The target was peptidyl-prolyl cis-trans isomerase C from Archaea.

Target sequence: MVKSVNAAHILVNKEDDAKKIMDRLEKGEDFEALAKRFSKCPSGKKGGNLGWFGKGDMVREFDEACFNGKKGDVIGPVKTEFGYHVILIKDQK

Starting antibody Fv, numbered sequentially along each chain: VH: QITLKESGPTLVKPTQTLTLTCTFSGFSLSSVRIEISWIRQPPGKALEWLASIDGEDIKTNNPSLKSRLTVTKDTSKNQVVLTMTNMDPVDTATYYCARVVDRFVDQWASDIWGQGTLVTVSS VL: DIQMTQSPSSLSTSVGDRVTITCRASQDISLFLAWYQQKPGKAPKLLIYAAYKLQSGVASRFSGSGSGTDFTFTISSLQPEDVATYFCQQMLSNPRTFGQGTKLEIK

In silico complex, binder last:
């Protein structure tokens, strides 16, 4: 059972923009660079890095996506009250 | 119990370098989700954000103060140090350190503040 | 830099009254705003984060609303212990700038 996840994310206002980011990641573009360029969240300037968090620490939709994922996964679009997230699972333990 | 306390000189002469130490307890500065920020407040005036450092040594300074600011940490002592060069009477203010945490998905707030220390810059 | 403009600069009103304070950001900051209370001679105390979320241990008469550039802080029924200066802070990007403050007094 995964107890903690280390993740990064990119938040955008529109689902289509999240899908475009997913496509660019699939083509090998750098997650940190895309986060710095496009993310609407404070962590964007840190490459979208959220660090380690436990189950239940984040908003439900985000938390569920992260804890059902595996290291290396890019997950999205995930909708929350803040917009659409693209999530990178960097590590888990 | 989480606490932060500012320490350092209360009187500094113009052109001197100010060094302030924030000593904290009740948490570790070990993650990108936790920062220590320095904020100042001149008497009767608004709060001004100065600098921050996180648990992974990512640092940011207020660009309006250019290279006058250096922020460092000593995790073994639970301390964060602010250095501010070329002090001027306009820098007279109460200086605070504060813990800044991510409370949600990227929802930052300065949740615990030190009591502050007044630094007077005068001949 | 993102500028935060608070209004009013000061406010004097009666116990039991509804108090409204506003902050305007110079650019879209989404929900990345905090509200603080500062009593004379004391450090600020966090009341509201993420524009509308109440910090643990804070009385329910305090609330926040808004998103984007326009934000409102409300005290539903003013109490004597609420005499203080109130500040907003944008939490989106460094420098994480503060509003200039609103001094609240009881008439």
């Amino acid at each position: 059972m995964v107890k903690s996840v280390n993740a990064a994310h990119i938040l955008v206002n529109k689902e289509d923009d999240a899908k475009k980011i997913m496509d660019r990641l699939e083509k090998g573009e750098d997650f940190e660079a895309l986060a710095k360029r496009f993310s609407k969240c404070p962590s964007g300037k840190k490459g979208g890095n959220l660090g380690w968090f436990g189950k239940g620490d984040m908003v439900r939709e985000f938390d569920e996506a992260c804890f059902n994922g595996k290291k290396g996964d890019v997950i999205g679009p995930v909708k929350t009250e803040f917009g659409y997230h693209v999530i990178l699972i960097k590590d888990q333990k | 119990q989480i606490t932060l306390k500012e320490s350092g000189p209360t009187l500094v002469k113009p052109t001197q370098t100010l060094t302030l130490t924030c000593t904290f307890s009740g948490f570790s500065l070990s993650s990108v989700r936790i920062e220590i920020s320095w904020i100042r407040q001149p008497p009767g005036k608004a709060l001004e954000w100065l600098a921050s450092i996180d648990g992974e040594d990512i640092k940011t300074n207020n660009p309006s103060l250019k290279s006058r600011l250096t922020v460092t940490k000593d995790t073994s002592k639970n301390q964060v140090v602010l250095t501010m060069t070329n002090m001027d009477p306009v820098d007279t203010a109460t200086y605070y350190c504060a813990r800044v945490v991510d409370r949600f998905v990227d929802q930052w707030a300065s949740d615990i503040w030190g009591q502050g220390t007044l630094v007077t810059v005068s001949s | 830099d993102i500028q935060m403009t608070q209004s009013p600069s000061s406010l004097s009103t009666s116990v039991g009254d509804r108090v409204t304070i506003t902050c305007r950001a110079s650019q879209d900051i989404s929900l990345f705003l905090a509200w603080y209370q500062q009593k004379p001679g004391k450090a600020p105390k966090l009341l509201i984060y993420a524009a509308y979320k109440l910090q643990s241990g804070v009385a329910s008469r305090f609330s926040g609303s808004g998103s984007g550039t326009d934000f409102t802080f409300t005290i539903s029924s003013l109490q004597p212990e609420d005499v203080a200066t109130y500040f907003c802070q944008q939490m989106l990007s460094n420098p994480r700038t503060f509003g200039q403050g609103t001094k609240l007094e009881i008439k």

All structures and binding outcomes here were computational predictions, and none was measured.

## Step 1: Heavy-chain V32K and E35D, light-chain R96K

The predicted effect of heavy-chain V32K and E35D with light-chain R96K on binding was unfavorable. Heavy-chain K32 kept target N49 and added G51, but the shorter D35 lost the salt bridge to target K46. Light-chain K96 gave up a marginal contact with target P42. The broken salt bridge was a plausible cause, though not isolated, and the starting design remained the template.

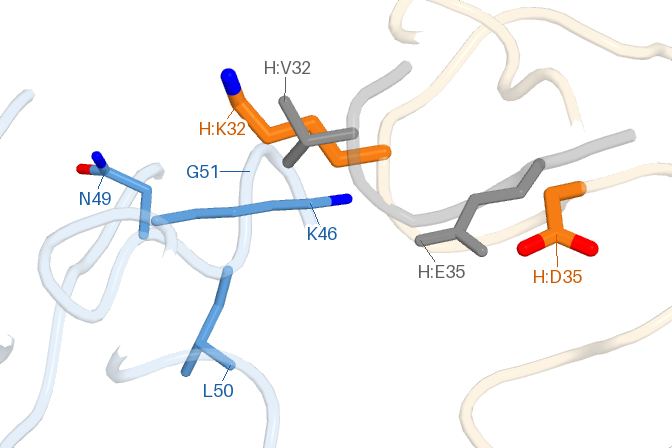
Heavy-chain V32K and E35D near target K46, N49 and G51, with old side chains gray, new ones orange and target residues blue. Dashes in these pictures mark polar contacts in a single prediction; the text counts only contacts that most of the models share.

## Step 2: Heavy-chain T60E and W108L, light-chain N94T

The mutant combining heavy-chain T60E and W108L with light-chain N94T was expected to bind more avidly than the template. Heavy-chain E60 formed a salt bridge with target K45, where threonine had made no lasting contact, and light-chain T94 turned a faint contact with that lysine into a hydrogen bond. Heavy-chain L108 lay against target P42, as tryptophan had. Engaging K45 probably helped, although no single substitution could be credited. All three entered the template.

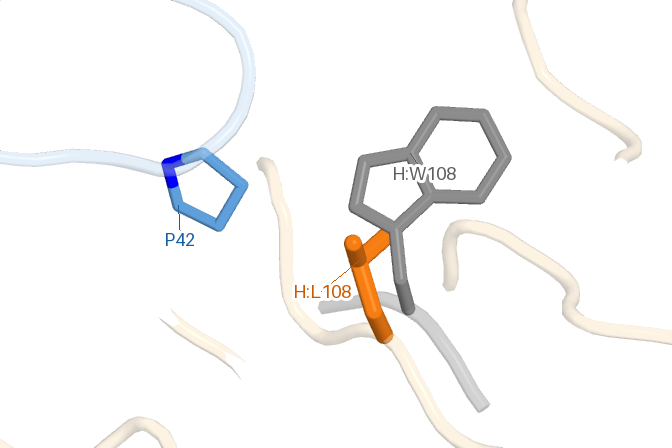
Heavy-chain W108L beside target P42.

## Step 3: Heavy-chain Q107Y

The modeled complex suggested that heavy-chain Q107Y loosened binding relative to the template. Tyrosine kept glutamine's contact with target F82, reached V59 and hydrogen-bonded to E81, while heavy-chain R33 lost its hydrogen bond to the target L50 backbone. These mixed changes did not clearly explain the decline.

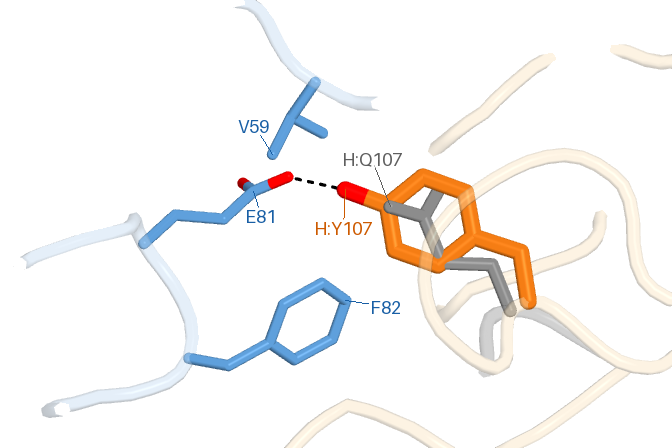
Heavy-chain Q107Y with target V59, E81 and F82.

## Step 4: Heavy-chain R33Y

Incorporating heavy-chain R33Y was predicted to reduce affinity sharply. Arginine had rested against target L50 and hydrogen-bonded to its backbone. Tyrosine did both, adding packing with target W52 and hydrogen bonds to the W52 and F53 backbones. The richer contacts did not account for the loss; arginine's charge or flexibility may have mattered more.

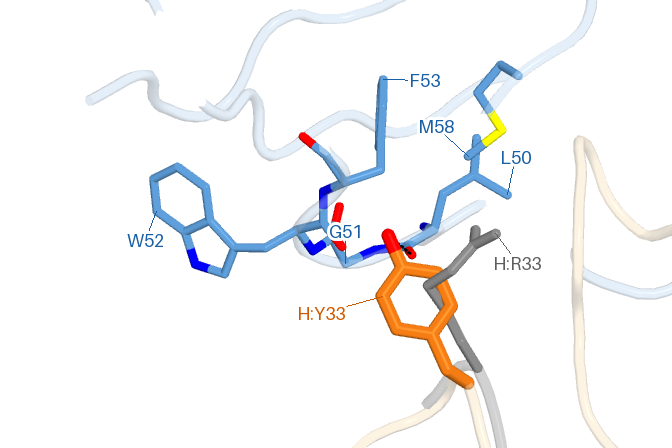
Heavy-chain R33Y with target L50, W52 and F53.

## Step 5: Heavy-chain R33W

The computed effect of heavy-chain R33W on binding was strongly unfavorable. Tryptophan could not be placed reliably, so what replaced arginine's contacts with target L50 was uncertain. A bulky, rigid ring may have fitted poorly against this strand.

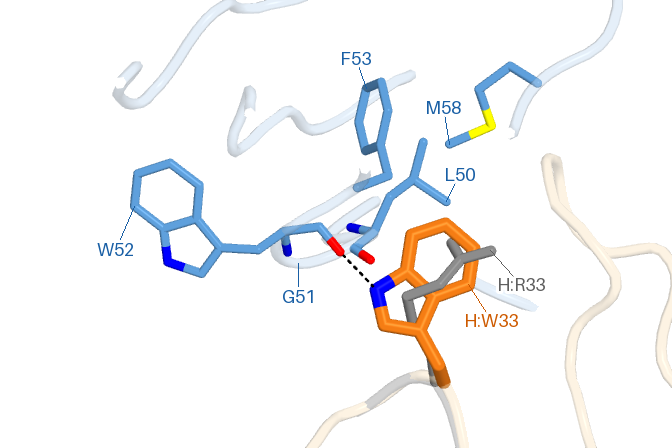
Heavy-chain R33W near target L50, W52 and M58.

## Step 6: Heavy-chain I58E

The heavy-chain I58E mutant was expected to bind much as the template did. Like isoleucine, glutamate lay against target K46, forming no salt bridge despite their opposite charges. Heavy-chain V32 and E56 picked up contacts with target N49 without evident benefit, and the substitution was not kept.

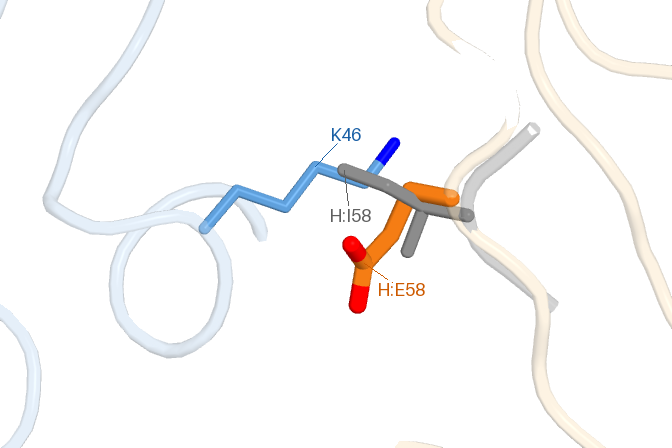
Heavy-chain I58E beside target K46.

## Step 7: Heavy-chain R33F

Modeling suggested that heavy-chain R33F greatly loosened binding. The ring's position was uncertain, leaving no firm structural explanation, but a phenylalanine side chain could supply neither arginine's charge nor its hydrogen bond to the target L50 backbone.

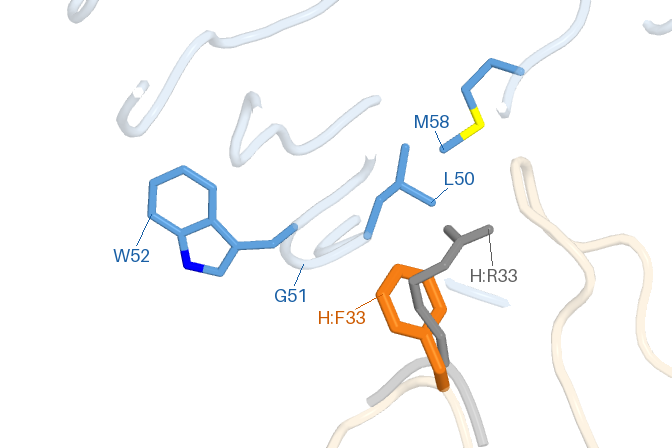
Heavy-chain R33F near target L50, W52 and M58.

## Step 8: Heavy-chain I58F

Incorporating heavy-chain I58F was predicted to boost affinity. Isoleucine had contacted only target K46, whereas phenylalanine spanned K45 and K46. The broad ring probably suited the hydrocarbon stems of these helical lysines. Heavy-chain V32 and E56 also gained contacts with target N49, but those had appeared with I58E without an improvement. F58 joined the template.

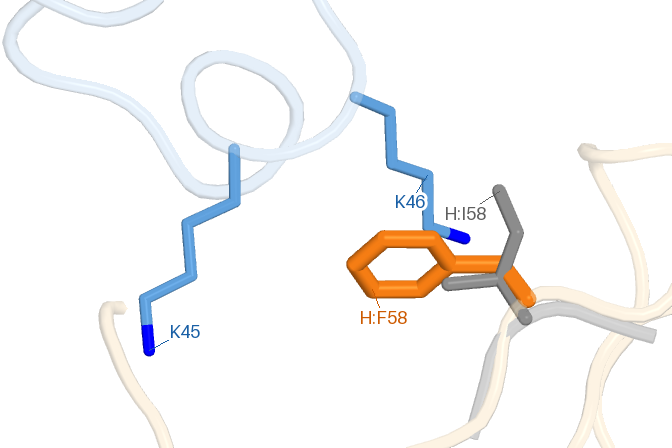
Heavy-chain I58F with target K45 and K46.

## Step 9: Heavy-chain R33S

Heavy-chain R33S had an unfavorable predicted effect on binding. Serine only grazed target L50, giving up arginine's backbone hydrogen bond and its packing against L50 and M58. The bond from heavy-chain E56 to target N49 also disappeared. Serine seemed too short for the position, though it cost less than the aromatics had.

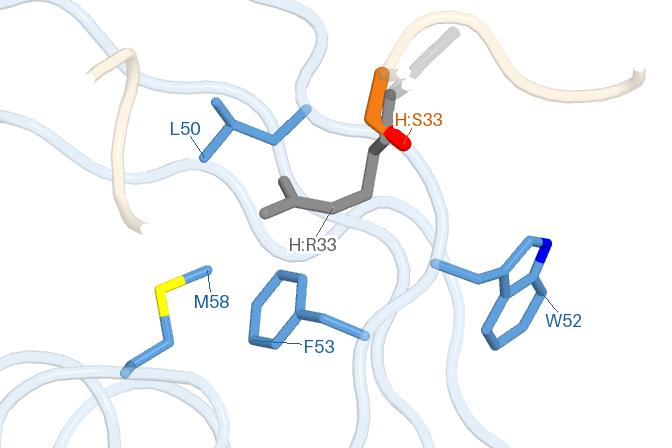
Heavy-chain R33S near target L50 and M58.

## Step 10: Light-chain F32P

The light-chain F32P mutant was expected to bind about as well as the template. Proline retained target P42 but lost L11 and C41. Heavy-chain R33 let go of target L50, while heavy-chain F104 traded target M58 for F82 and a backbone hydrogen bond with V59. Gains may have offset losses, and the template kept F32.

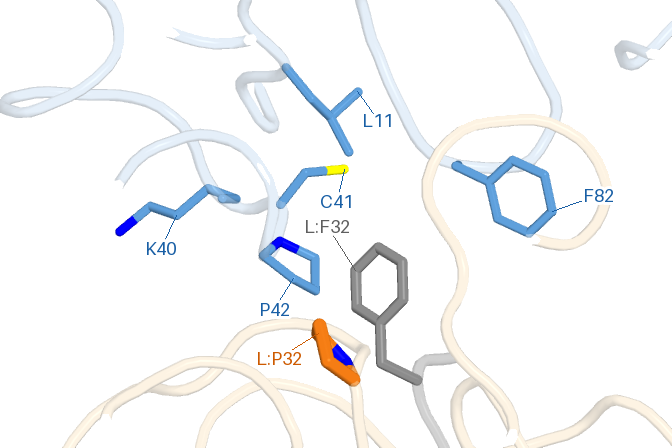
Light-chain F32P with target L11, C41 and P42.

## Step 11: Light-chain L92I

The modeled complex suggested that light-chain L92I left binding essentially unchanged. Leucine had packed against target C41 and P42, whereas isoleucine only brushed them and K40. A new hydrogen bond from light-chain S30 to target K40 may have compensated. Leucine stayed.

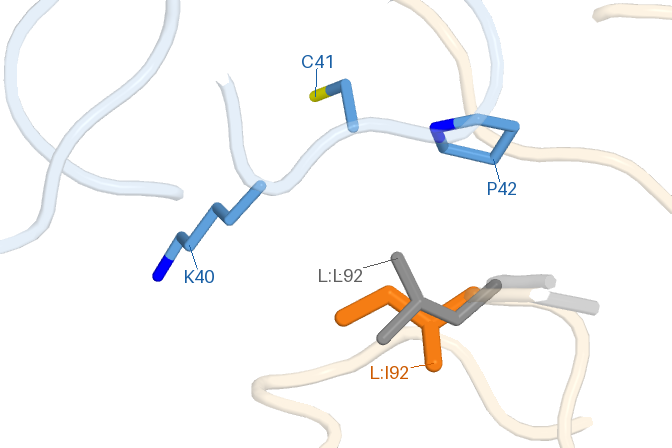
Light-chain L92I near target K40, C41 and P42.

## Step 12: Heavy-chain D106E

Incorporating heavy-chain D106E was not predicted to alter affinity appreciably. Glutamate preserved the hydrogen bonds to target H9 and S43, including the S43 backbone, and the packing along C41, P42 and S43. Keeping this carboxylate network probably made the extra length tolerable. The template retained aspartate.

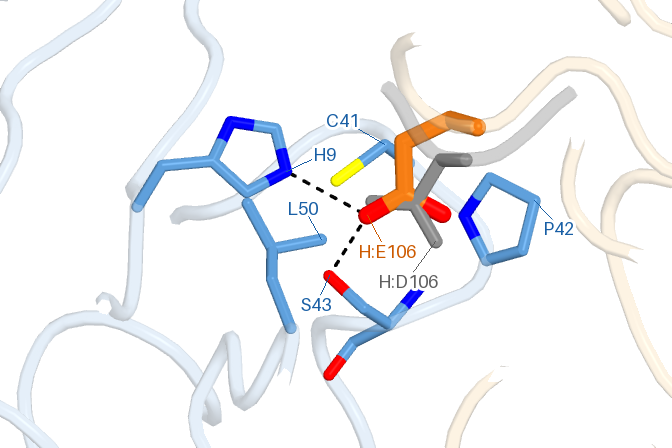
Heavy-chain D106E with target H9, C41, P42 and S43.

## Step 13: Heavy-chain E56D

The computed effect of heavy-chain E56D on binding was about neutral. The shorter acid lost the hydrogen bond to target N49 and scarcely reached that loop residue, implying that the bond contributed little. E56 was retained.

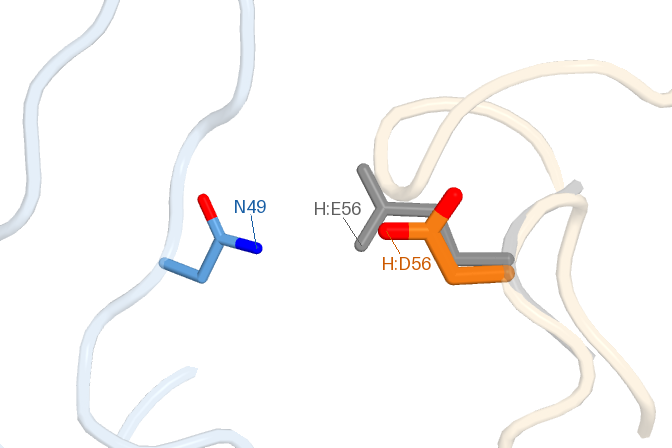
Heavy-chain E56D beside target N49.

## Step 14: Light-chain L92E

The light-chain L92E mutant was expected to bind less avidly than the template. Leucine's packing against target C41 and P42 gave way to glancing contacts with K40 and P42, and heavy-chain R33 lost its bond to the target L50 backbone. Since isoleucine had loosened the packing without penalty, placing a charge beside this nonpolar patch was the likelier problem.

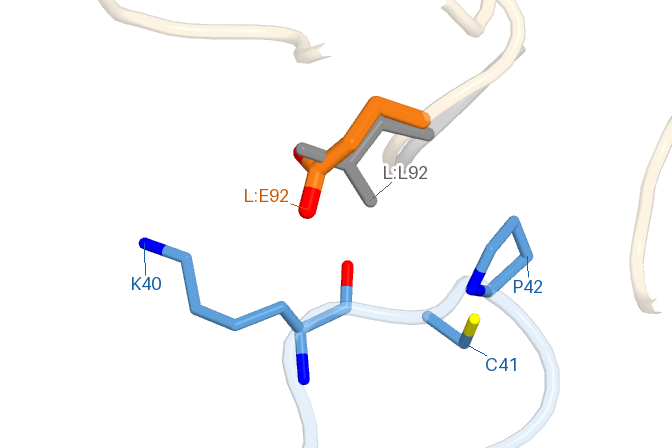
Light-chain L92E near target K40, C41 and P42.

## Step 15: Heavy-chain E60W

Modeling suggested that heavy-chain E60W loosened binding. Tryptophan exchanged the salt bridge with target K45 for packing against K46, and contacts shifted at heavy-chain V32 and E56. The position appeared to benefit more from charge pairing than from bulk, consistent with a contribution from T60E in step 2.

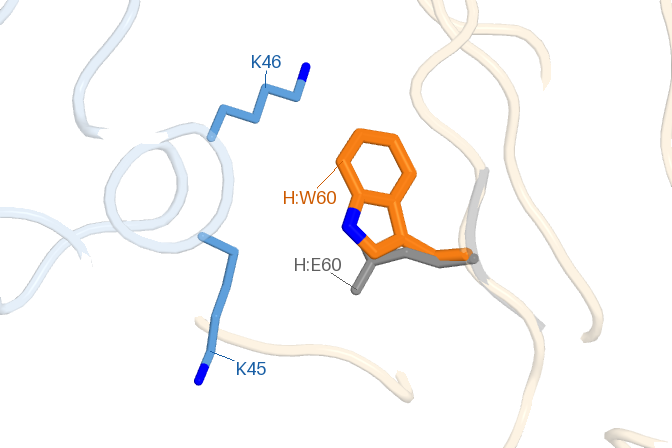
Heavy-chain E60W with target K45 and K46.

## Step 16: Light-chain Y52K

Incorporating light-chain Y52K was predicted to leave affinity about the same. A salt bridge to target E81 replaced tyrosine's hydrogen bond and packing there, while heavy-chain F104 and V105 lost contact with target M58. The exchange appeared roughly even and was not carried forward.

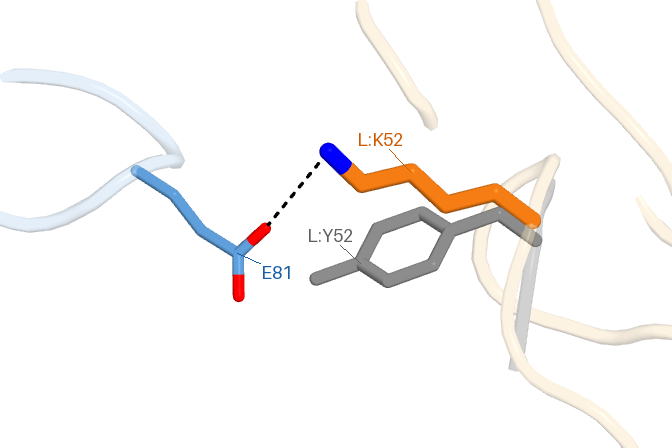
Light-chain Y52K beside target E81.

## Step 17: Heavy-chain F104G

The predicted effect of heavy-chain F104G on binding was favorable. Phenylalanine had rested on target M58 and V59, whereas glycine only skimmed D57 and M58; light-chain L92 also lost target P42. The contacts did not explain the gain, although glycine may have relieved strain in CDR-H3. G104 entered the template.

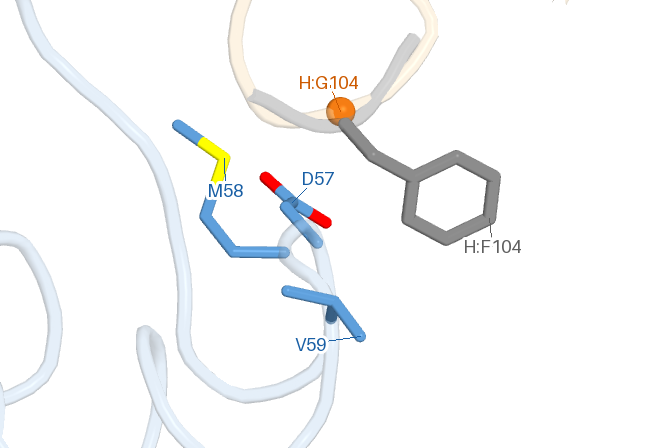
Heavy-chain F104G near target D57, M58 and V59.

## Step 18: Heavy-chain R33K and E35L, light-chain L92R

The mutant combining heavy-chain R33K and E35L with light-chain L92R was expected to bind far less avidly than the template. Heavy-chain K33 lost arginine's hold on target L50 and M58, and L35 could not form the salt bridge to target K46. Light-chain R92 left target C41 and hydrogen-bonded to the K40 backbone, bringing two positive charges close together. Any of the three could have contributed, and none was kept.

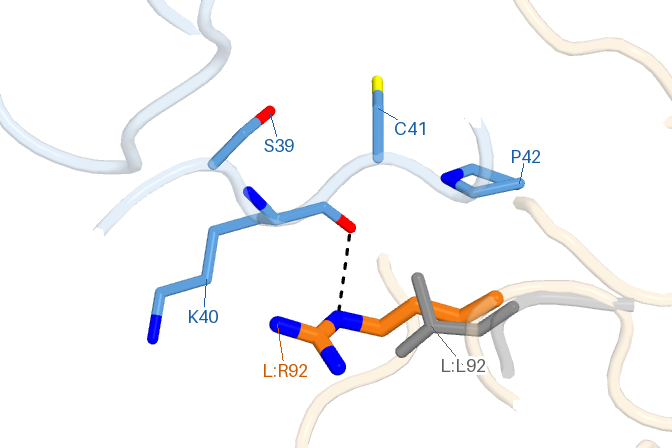
Light-chain L92R with target K40, C41 and P42.

## The best design and what the target favored

The best design was the template from step 17, predicted to bind far better than the start, with a confidently modeled interface. It carried heavy-chain I58F, T60E, F104G and W108L, plus light-chain N94T.

Final sequence: VH: QITLKESGPTLVKPTQTLTLTCTFSGFSLSSVRIEISWIRQPPGKALEWLASIDGEDFKENNPSLKSRLTVTKDTSKNQVVLTMTNMDPVDTATYYCARVVDRGVDQLASDIWGQGTLVTVSS VL: DIQMTQSPSSLSTSVGDRVTITCRASQDISLFLAWYQQKPGKAPKLLIYAAYKLQSGVASRFSGSGSGTDFTFTISSLQPEDVATYFCQQMLSTPRTFGQGTKLEIK

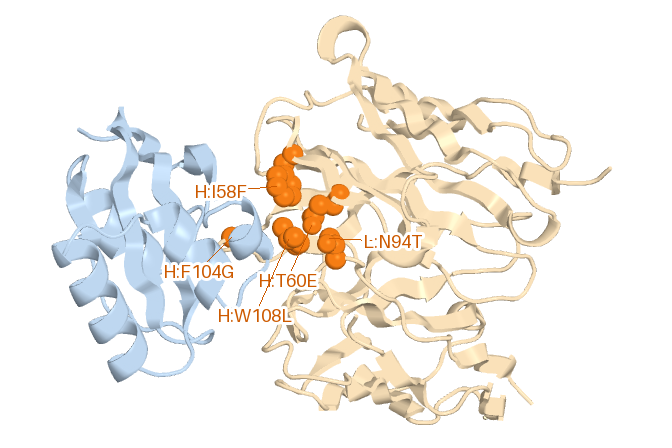
The whole final complex, with the target pale blue, the binder pale orange and side chains that differ from the start as orange spheres.

The predictions favored surrounding target K45 and K46 with acids at heavy-chain 35, 54 and 60, an aromatic ring at heavy-chain 58 and a hydrogen-bonding side chain at light-chain 94. Against the target L50 strand, arginine at heavy-chain 33 outperformed every replacement tried.

In heavy-chain CDR-H3, they favored glycine over phenylalanine at 104 and accepted either acid at 106, facing target H9 and S43. Nonpolar heavy-chain V105, never varied, covered target H9, M58 and F62. Heavy-chain L108 and light-chain F32 and L92 covered the target C41 and P42 patch, while light-chain Y52 and K53 supplied polar partners for target E81.

The changes to avoid, according to the predictions, were aromatics or serine at heavy-chain 33, tryptophan at heavy-chain 60, tyrosine at heavy-chain 107 and glutamate at light-chain 92. Replacing heavy-chain E35 or placing arginine at light-chain 92 also looked risky, though these were tested only in combinations.